# Nanobody substitutions against an Aminobacterium zinc ribbon protein

The chemical problem at this site is to cover greasy methionine and phenylalanine side chains while accommodating the lysines, glutamates and arginine around them. The target is a zinc ribbon domain-containing protein from Aminobacterium, possibly a single domain of it, and the binder is a nanobody. All structures and outcomes here are model predictions, untested by experiment.

Target sequence: MKKVCQNCGMPLEDPSLLGSERNGSLSHDYCIYCYRNGAFEQPRITIDEMIEKCIPFMVAEGFDKEKARQMLSEFLPRLHRWRSH

Starting nanobody: EVQLVESGGGLVQPGGSLRLSCAASGGTLSDSWVGWFRQAPGKEREFVAAIDGRTGSTAYADSVKGRFTISADNSKNTAYLQMNSLKPEDTAVYYCAKLDGTWITDWGQGTLVTVSS

Predicted starting complex, target first:
Amino acid sequence: MKKVCQNCGMPLEDPSLLGSERNGSLSHDYCIYCYRNGAFEQPRITIDEMIEKCIPFMVAEGFDKEKARQMLSEFLPRLHRWRSH
Amino acid sequence: EVQLVESGGGLVQPGGSLRLSCAASGGTLSDSWVGWFRQAPGKEREFVAAIDGRTGSTAYADSVKGRFTISADNSKNTAYLQMNSLKPEDTAVYYCAKLDGTWITDWGQGTLVTVSS
């Protein structure tokens, strides 16, 4: 699982999707939508709120909303941002 | 990068059974959710079933629950969809998908299932 954003789970194979550190270098752990200039864009977001933000993207691929919520609830807690909380 | 090859589709009568296979190469399924989706002519693609290769957790669309069973054989890097009690409304092209996390990153080419008298 080393090629996903550790905040939202977005795949990071495309370098244009990588976030940025304060010095402008690319983040290899977080995507551009989650992490810019060395900081999280939504530093106070809860894991439950992140799950709800991700659901529409899965629904667009054909998942049922409740099945998407189940899968996100099982997956997101494994990411570095959400571990140990 | 990851190649997914579906097989096992075909023509079957209502009430019959088929087993679909999804073999992966160039990557592993054991660390990923693997899903089956289907698309009938003129309809949007819909979720059928998924299995988490790490834990064995499953999810099923309500329309197939109790009739379809998803499983995985990590030693063969292959996922399976056992389809029982097939109905004409199950007619569709069935696609296998690999997810990185919960994001689909790879699709198979599809295998056609036709349920007809």
């Amino acid at each position: 699982m080393k090629k996903v954003c550790q905040n939202c789970g977005m795949p990071l194979e495309d370098p244009s999707l990588l976030g940025s550190e304060r010095n402008g270098s690319l983040s290899h752990d977080y995507c551009i939508y989650c992490y810019r200039n060395g900081a999280f864009e939504q530093p106070r977001i809860t894991i439950d709120e992140m799950i709800e933000k991700c659901i529409p993207f899965m629904v667009a691929e054909g998942f049922d909303k409740e099945k998407a919520r189940q899968m996100l609830s099982e997956f997101l807690p494994r990411l570095h941002r959400w571990r140990s909380h | 990068e990851v190649q997914l090859v579906e097989s096992g589709g075909g023509l079957v009568q209502p009430g019959g059974s088929l087993r679909l296979s999804c073999a992966a190469s160039g990557g592993t399924l054991s660390d990923s959710w693997v899903g089956w989706f289907r698309q009938a002519p003129g309809k949007e693609r819909e979720f059928v079933a998924a299995i988490d290769g790490r834990t064995g957790s499953t999810a099923y669309a309500d329309s197939v629950k109790g009739r379809f069973t998803i499983s995985a054989d990590n030693s063969k890097n292959t996922a399976y969809l056992q389809m029982n009690s097939l109905k004409p409304e199950d007619t569709a092209v069935y696609y296998c998908a690999k997810l990185d996390g919960t994001w689909i990153t790879d699709w198979g080419q599809g295998t056609l299932v036709t349920v007809s008298s």

Numbering runs sequentially along each chain, without an antibody numbering scheme. The starting nanobody meets the target through its three binding loops, CDR1 to CDR3, and its framework. It serves as the first baseline, the best design so far, on which substitutions are made.

## D31L + L99I + D100E

In the computational screen, D31L + L99I + D100E is predicted to weaken binding sharply. In the baseline, CDR3 Leu99 rests on target Phe63, while the binder's Asp31 (CDR1) and Asp100 (CDR3) only graze the target's N-terminal region. The variant has no reliable pose, so the cost cannot be divided among the substitutions.

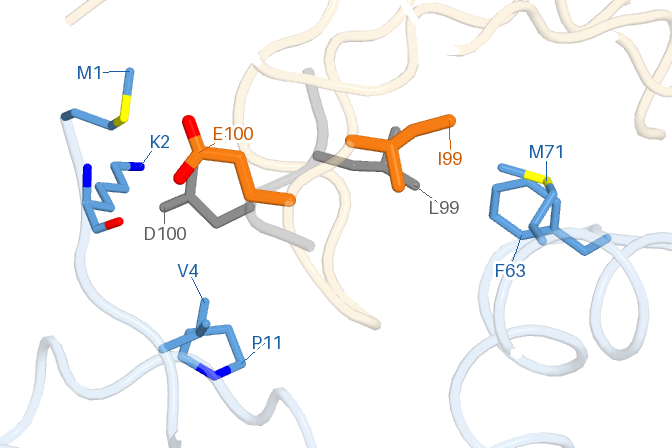
D100E and L99I near target Lys2, Val4, Pro11 and Phe63, with old side chains gray, new ones orange and target residues blue. Each close-up shows one of several predicted models, with close polar atoms joined by dashes; some don't hold up in repeat predictions, and the text doesn't count them.

## T55S + W103I

In the T55S + W103I variant, modelled binding is weaker than in the baseline. CDR3 Trp103 covers target Met10, Pro11 and Phe57, whereas the smaller isoleucine reaches only Pro11. CDR2 position 55 stays peripheral, near target Arg78. Framework Arg45 and Phe47 also lose their polar links to target Glu61 and Gly62, and new contacts elsewhere apparently do not compensate.

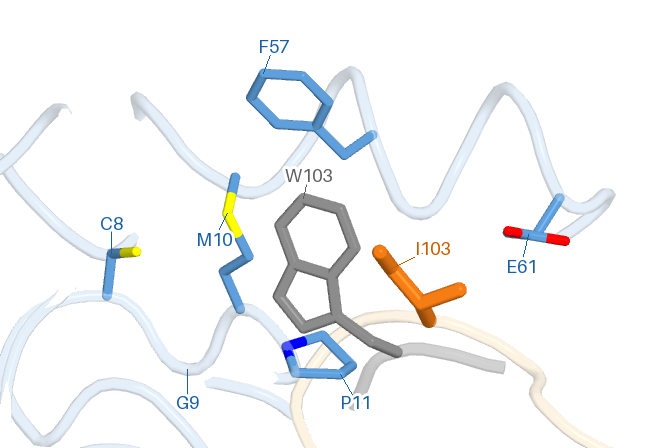
W103I beside target Met10, Pro11 and Phe57.

## T58Y + L99N + G101F

With T58Y + L99N + G101F, binding drops steeply, per the model. Originally, the backbone of CDR2 Thr58 hydrogen-bonds to target Gln70, and CDR3 Gly101 skims target Phe75. No dependable pose emerges. Polar Asn99 may be a poor partner for target Phe63, or the added rings may crowd the interface.

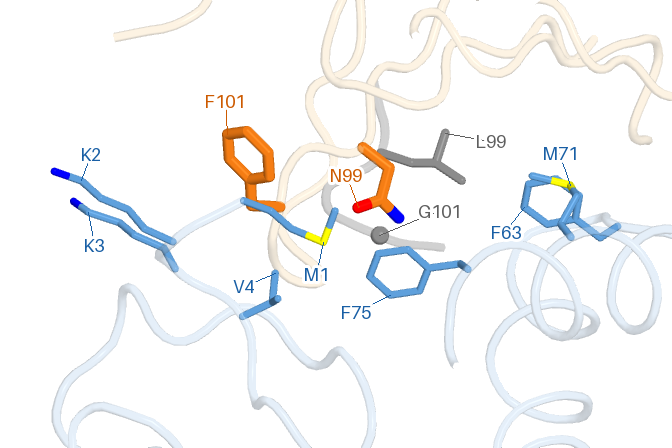
G101F and L99N, laid onto the earlier design's pose, near target Phe63, Met71 and Phe75.

## T55S + T102A

Predicted affinity following T55S + T102A decreases relative to the baseline. CDR3 Thr102 nestles among the target's helical Met58, Met71, Leu72 and Phe75, and alanine keeps only Met58. Ser55 remains marginal. Underfilling this hydrophobic patch plausibly outweighs a new salt bridge from binder Asp106 to target Lys2, although T55S is not tested alone.

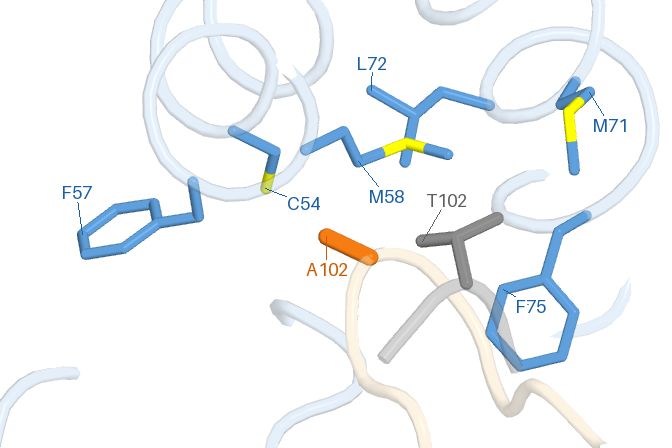
T102A among target Met58, Met71, Leu72 and Phe75.

## A59S + I104A

Set against the baseline, A59S + I104A is far inferior in predicted binding. CDR2 Ala59 hardly reaches target Lys67 and Gln70, but CDR3 Ile104 lies against target Glu61 and Phe63. Removing that nonpolar bulk is the likelier cause, though the variant gives no trustworthy pose to inspect.

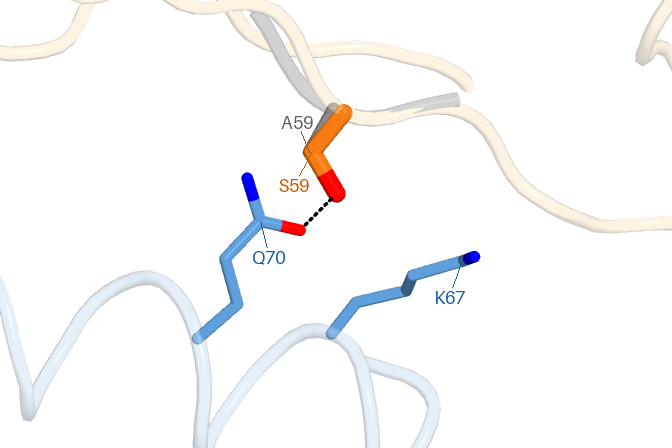
A59S near target Lys67 and Gln70.

## D31K + L99I + G101R

Grafting D31K + L99I + G101R onto the baseline greatly loosens its modelled grip, and the pose is unresolved. The binder gains positive charge at positions 31 and 101, which might be unwelcome near the target's lysine-bearing N-terminus. L99I, at the contact with target Phe63, recurs from an earlier unsuccessful design and could also contribute.

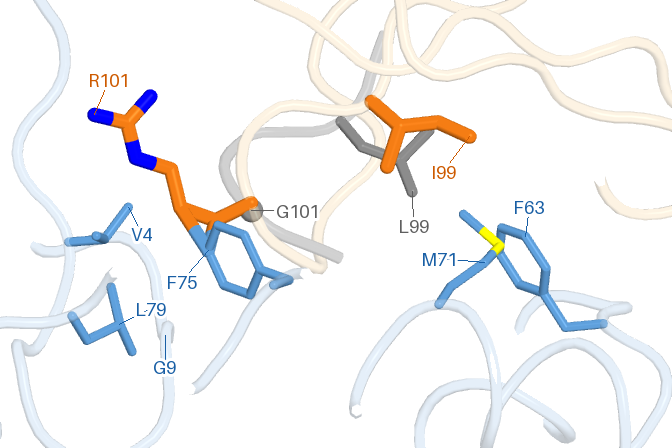
G101R and L99I near target Val4, Phe63, Met71 and Phe75.

## D31N + T55D + I104T

The screen predicts that D31N + T55D + I104T weakens binding greatly. Binder positions 31 and 55 have only glancing contacts to lose, with target Met1 and Arg78. Threonine keeps the branching of Ile104 but offers target Phe63 a smaller, more polar surface. That explanation is tentative because the complex cannot be placed reliably.

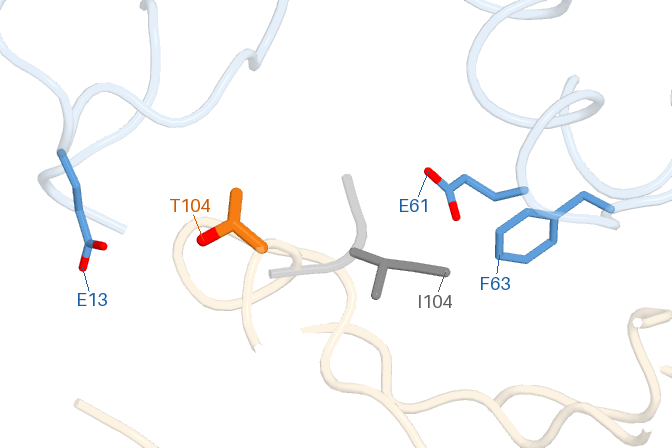
I104T, laid onto the earlier design's pose, near target Glu13, Glu61 and Phe63.

## L99K + I104M

In the L99K + I104M variant, computed binding is much weaker than in the baseline. Both CDR3 side chains that lean on target Phe63 change together, one becoming charged and the other unbranched and flexible. Burying lysine against a hydrophobic surface could be costly, but no credible pose is available to check this.

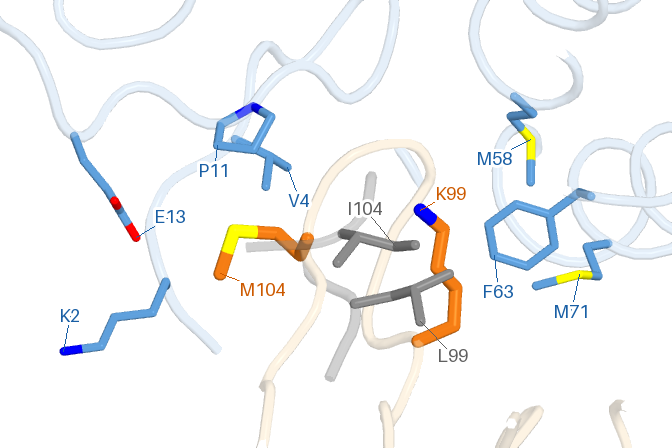
L99K and I104M near target Pro11, Met58, Phe63 and Met71.

## W33F + L99F + D100N

With W33F + L99F + D100N, modelled binding falls a long way. At CDR1 position 33, phenylalanine keeps tryptophan's contact with target Met71 and adds Phe75. Binder Phe99 touches target Met71 as well as Phe63, and Asn100 settles against target Lys2 and Pro11. Meanwhile, binder Thr102 loses Met71 and Ile104 loses Phe63. The new rings may displace their neighbours, so added contacts need not mean a better fit.

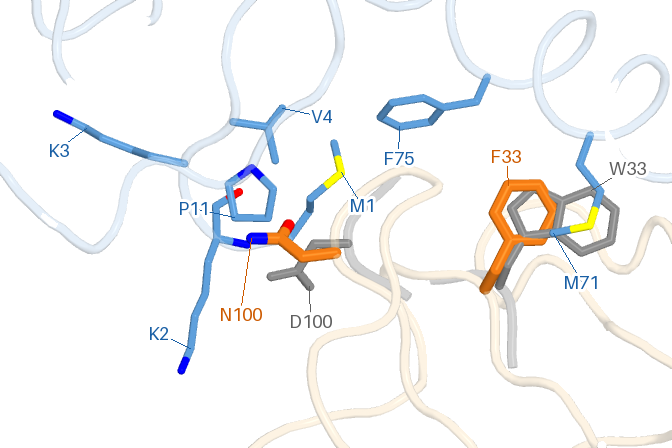
D100N and W33F near target Lys2, Pro11, Met71 and Phe75.

## T55I + G101S

Expected affinity after T55I + G101S decreases sharply from the baseline, leaving no convincing pose. Binder Thr55 and Gly101 only brush target Arg78 and Phe75, respectively, so their contacts do not explain so large a loss.

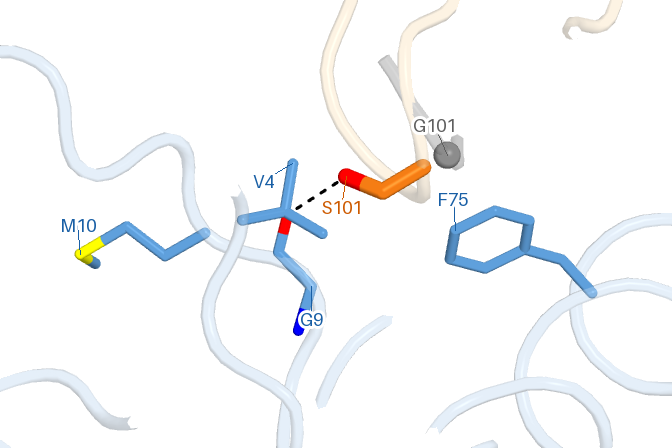
G101S near target Val4, Gly9, Met10 and Phe75.

## S57G + T105L

Compared with the baseline, S57G + T105L is predicted to be a much poorer binder. Glycine removes the CDR2 hydroxyl available to bond with target Glu74, while leucine replaces the compact, polar CDR3 Thr105 beside target Pro11. With the pose uncertain, either substitution could be responsible.

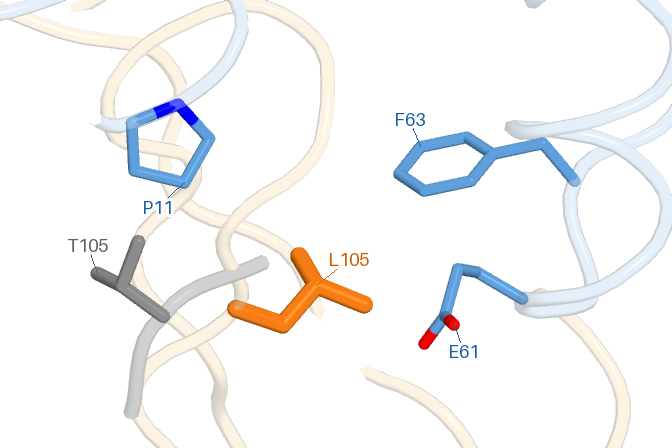
T105L near target Pro11, Glu61 and Phe63.

## L99V + T102I + W103I

Grafting L99V + T102I + W103I onto the baseline improves its predicted grip. Binder Val99 retains target Phe63. Ile102 gives up target Met58, Met71 and Phe75, keeps Leu72, and now lies against Gly9, Met10, Cys54 and Phe57, with a backbone hydrogen bond to Gly9. Ile103 again holds only target Pro11.

Binder Asp100 and Ile104 gain hydrogen bonds to target Lys2 and Glu61, respectively, while Arg45 loses its links to Glu61. W103I accompanied a loss earlier, so context may matter: Ile102 now covers Met10 and Phe57, which the tryptophan vacates. All three substitutions carry forward as the new baseline.

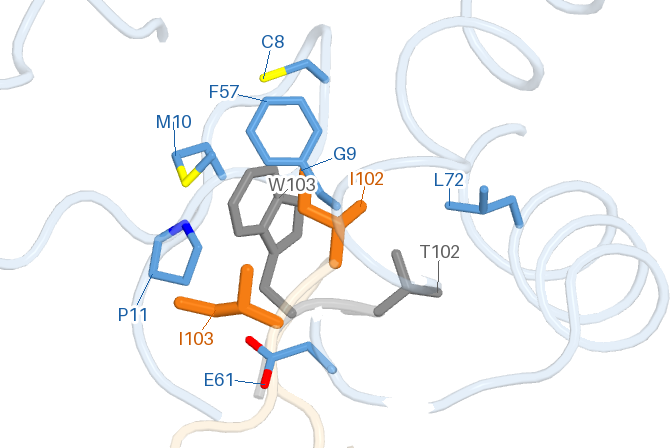
T102I and W103I beside target Gly9, Met10, Pro11, Phe57 and Leu72.

## W33F + D100Q + I103Y

In the screen, W33F + D100Q + I103Y is predicted to weaken binding severely. Binder Trp33 now spans target Met71 and Glu74, but phenylalanine reaches only Met71. Gln100 keeps the hydrogen bond to the target's Lys2 backbone while giving up aspartate's charge. Tyr103 spreads over target Met10, Pro11 and Glu61, and binder Ile102 loses Met10 and Leu72 while gaining Met58. The tyrosine may be competing with its neighbour for space.

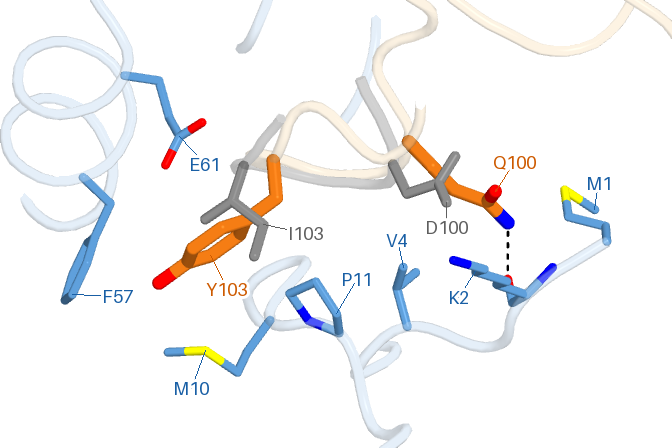
D100Q and I103Y near target Lys2, Val4, Met10, Pro11 and Glu61.

## W33L + I104H

In the W33L + I104H variant, predicted binding is far weaker than in the baseline, and no pose is well supported. Leucine shrinks the CDR1 surface facing target Met71 and Glu74. Histidine puts a polar ring where binder Ile104 meets target Glu61 and Phe63. Both changes could erode nonpolar packing.

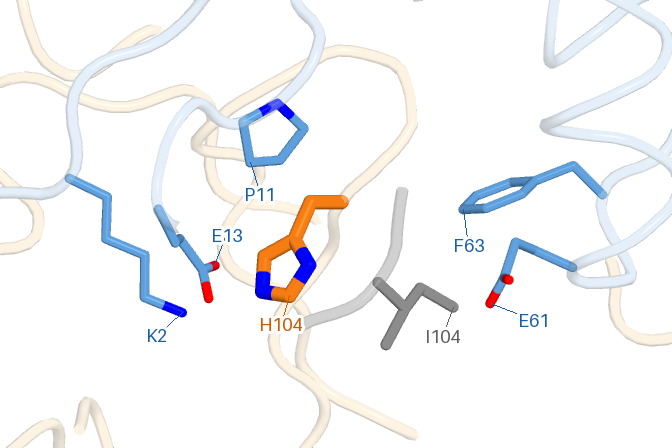
I104H near target Pro11, Glu61 and Phe63.

## S57N + G101S

With S57N + G101S, binding rises, per the model. Binder Asn57 merely grazes target Glu74, losing serine's hydrogen bond. Ser101 sits against target Lys2 and Pro11, where glycine made only faint contacts in the area. Framework Arg45 recovers its salt bridge and hydrogen bond to target Glu61, and Val99 reaches target Met71, although binder Asp31 and Asp100 lose hydrogen bonds to the target's N-terminal backbone.

G101S fared badly alongside T55I, so its value may depend on its partner substitution or on the remodelled CDR3. Both substitutions enter the baseline.

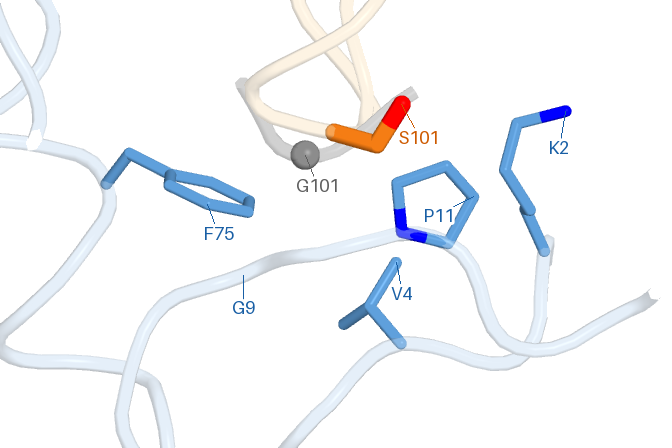
G101S near target Lys2, Val4, Gly9 and Pro11.

## D31G + W33Y + S101G

Computed affinity following D31G + W33Y + S101G decreases greatly against the baseline. Binder Gly31 all but releases target Met1, and Gly101 gives up target Lys2 and Pro11. Tyr33 keeps target Met71 and hydrogen-bonds to Glu74. That bond, and renewed contact between binder Ile104 and target Phe63, apparently cannot offset the losses, which include the Arg45 salt bridge to target Glu61.

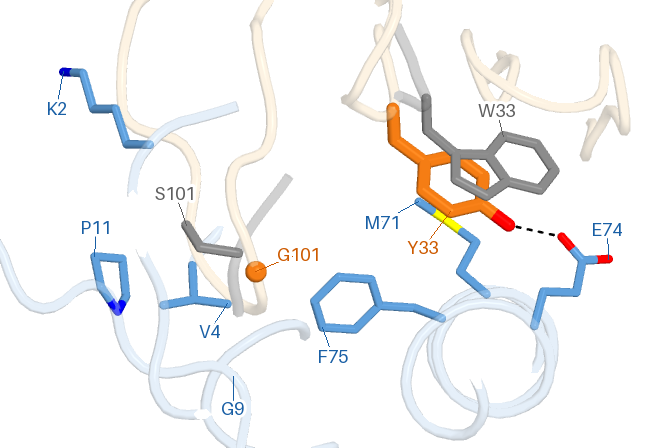
S101G and W33Y near target Lys2, Pro11, Met71 and Glu74.

## The resulting design and the target's preferences

The best design overall carries S57N + L99V + G101S + T102I + W103I. It has a confidently modelled interface and is predicted to bind far better than the starting nanobody.

Final sequence: EVQLVESGGGLVQPGGSLRLSCAASGGTLSDSWVGWFRQAPGKEREFVAAIDGRTGNTAYADSVKGRFTISADNSKNTAYLQMNSLKPEDTAVYYCAKVDSIIITDWGQGTLVTVSS

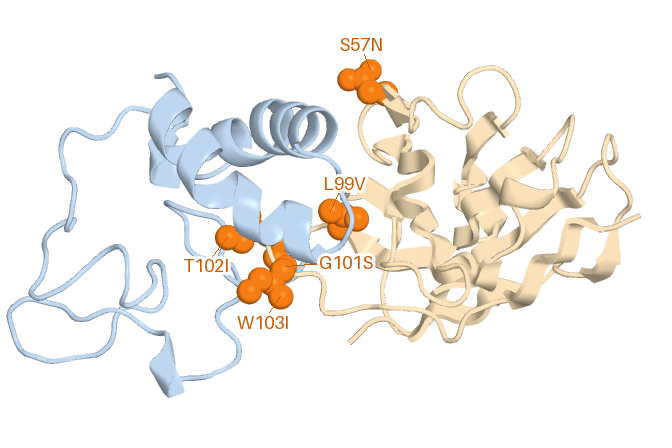
The final complex, with the target pale blue, the binder pale orange and side chains that differ from the start as orange spheres.

The predictions favor a compact aliphatic core in CDR3. Binder Val99 meets target Phe63 and Met71, Ile102 covers Gly9, Met10, Cys54, Phe57 and Met58, Ile103 lies on Met10, Pro11 and Phe57, and Ile104 holds Glu61. Beside this core, they favor small polar and acidic side chains around target Lys2: binder Asp100 and Asp106 form salt bridges, Thr105 a hydrogen bond, and Ser101 a close contact.

Outside CDR3, the favored design keeps Trp33 over target Met71 and Glu74, and framework Phe37 and Phe47 against target Phe63. Binder Arg45, Asp52 and Asp62 pair with target Glu61, Arg78 and Lys67, respectively.

The predictions argue against replacing binder Trp33, Asp100 or Ile104, shrinking position 102, putting polar or aromatic side chains at 99, or adding bulk beyond serine at 101. Even isoleucine at 99 appears only in poorer designs. Every substitution is tested in combination, so these preferences describe residues that work together and remain inferences for any single position.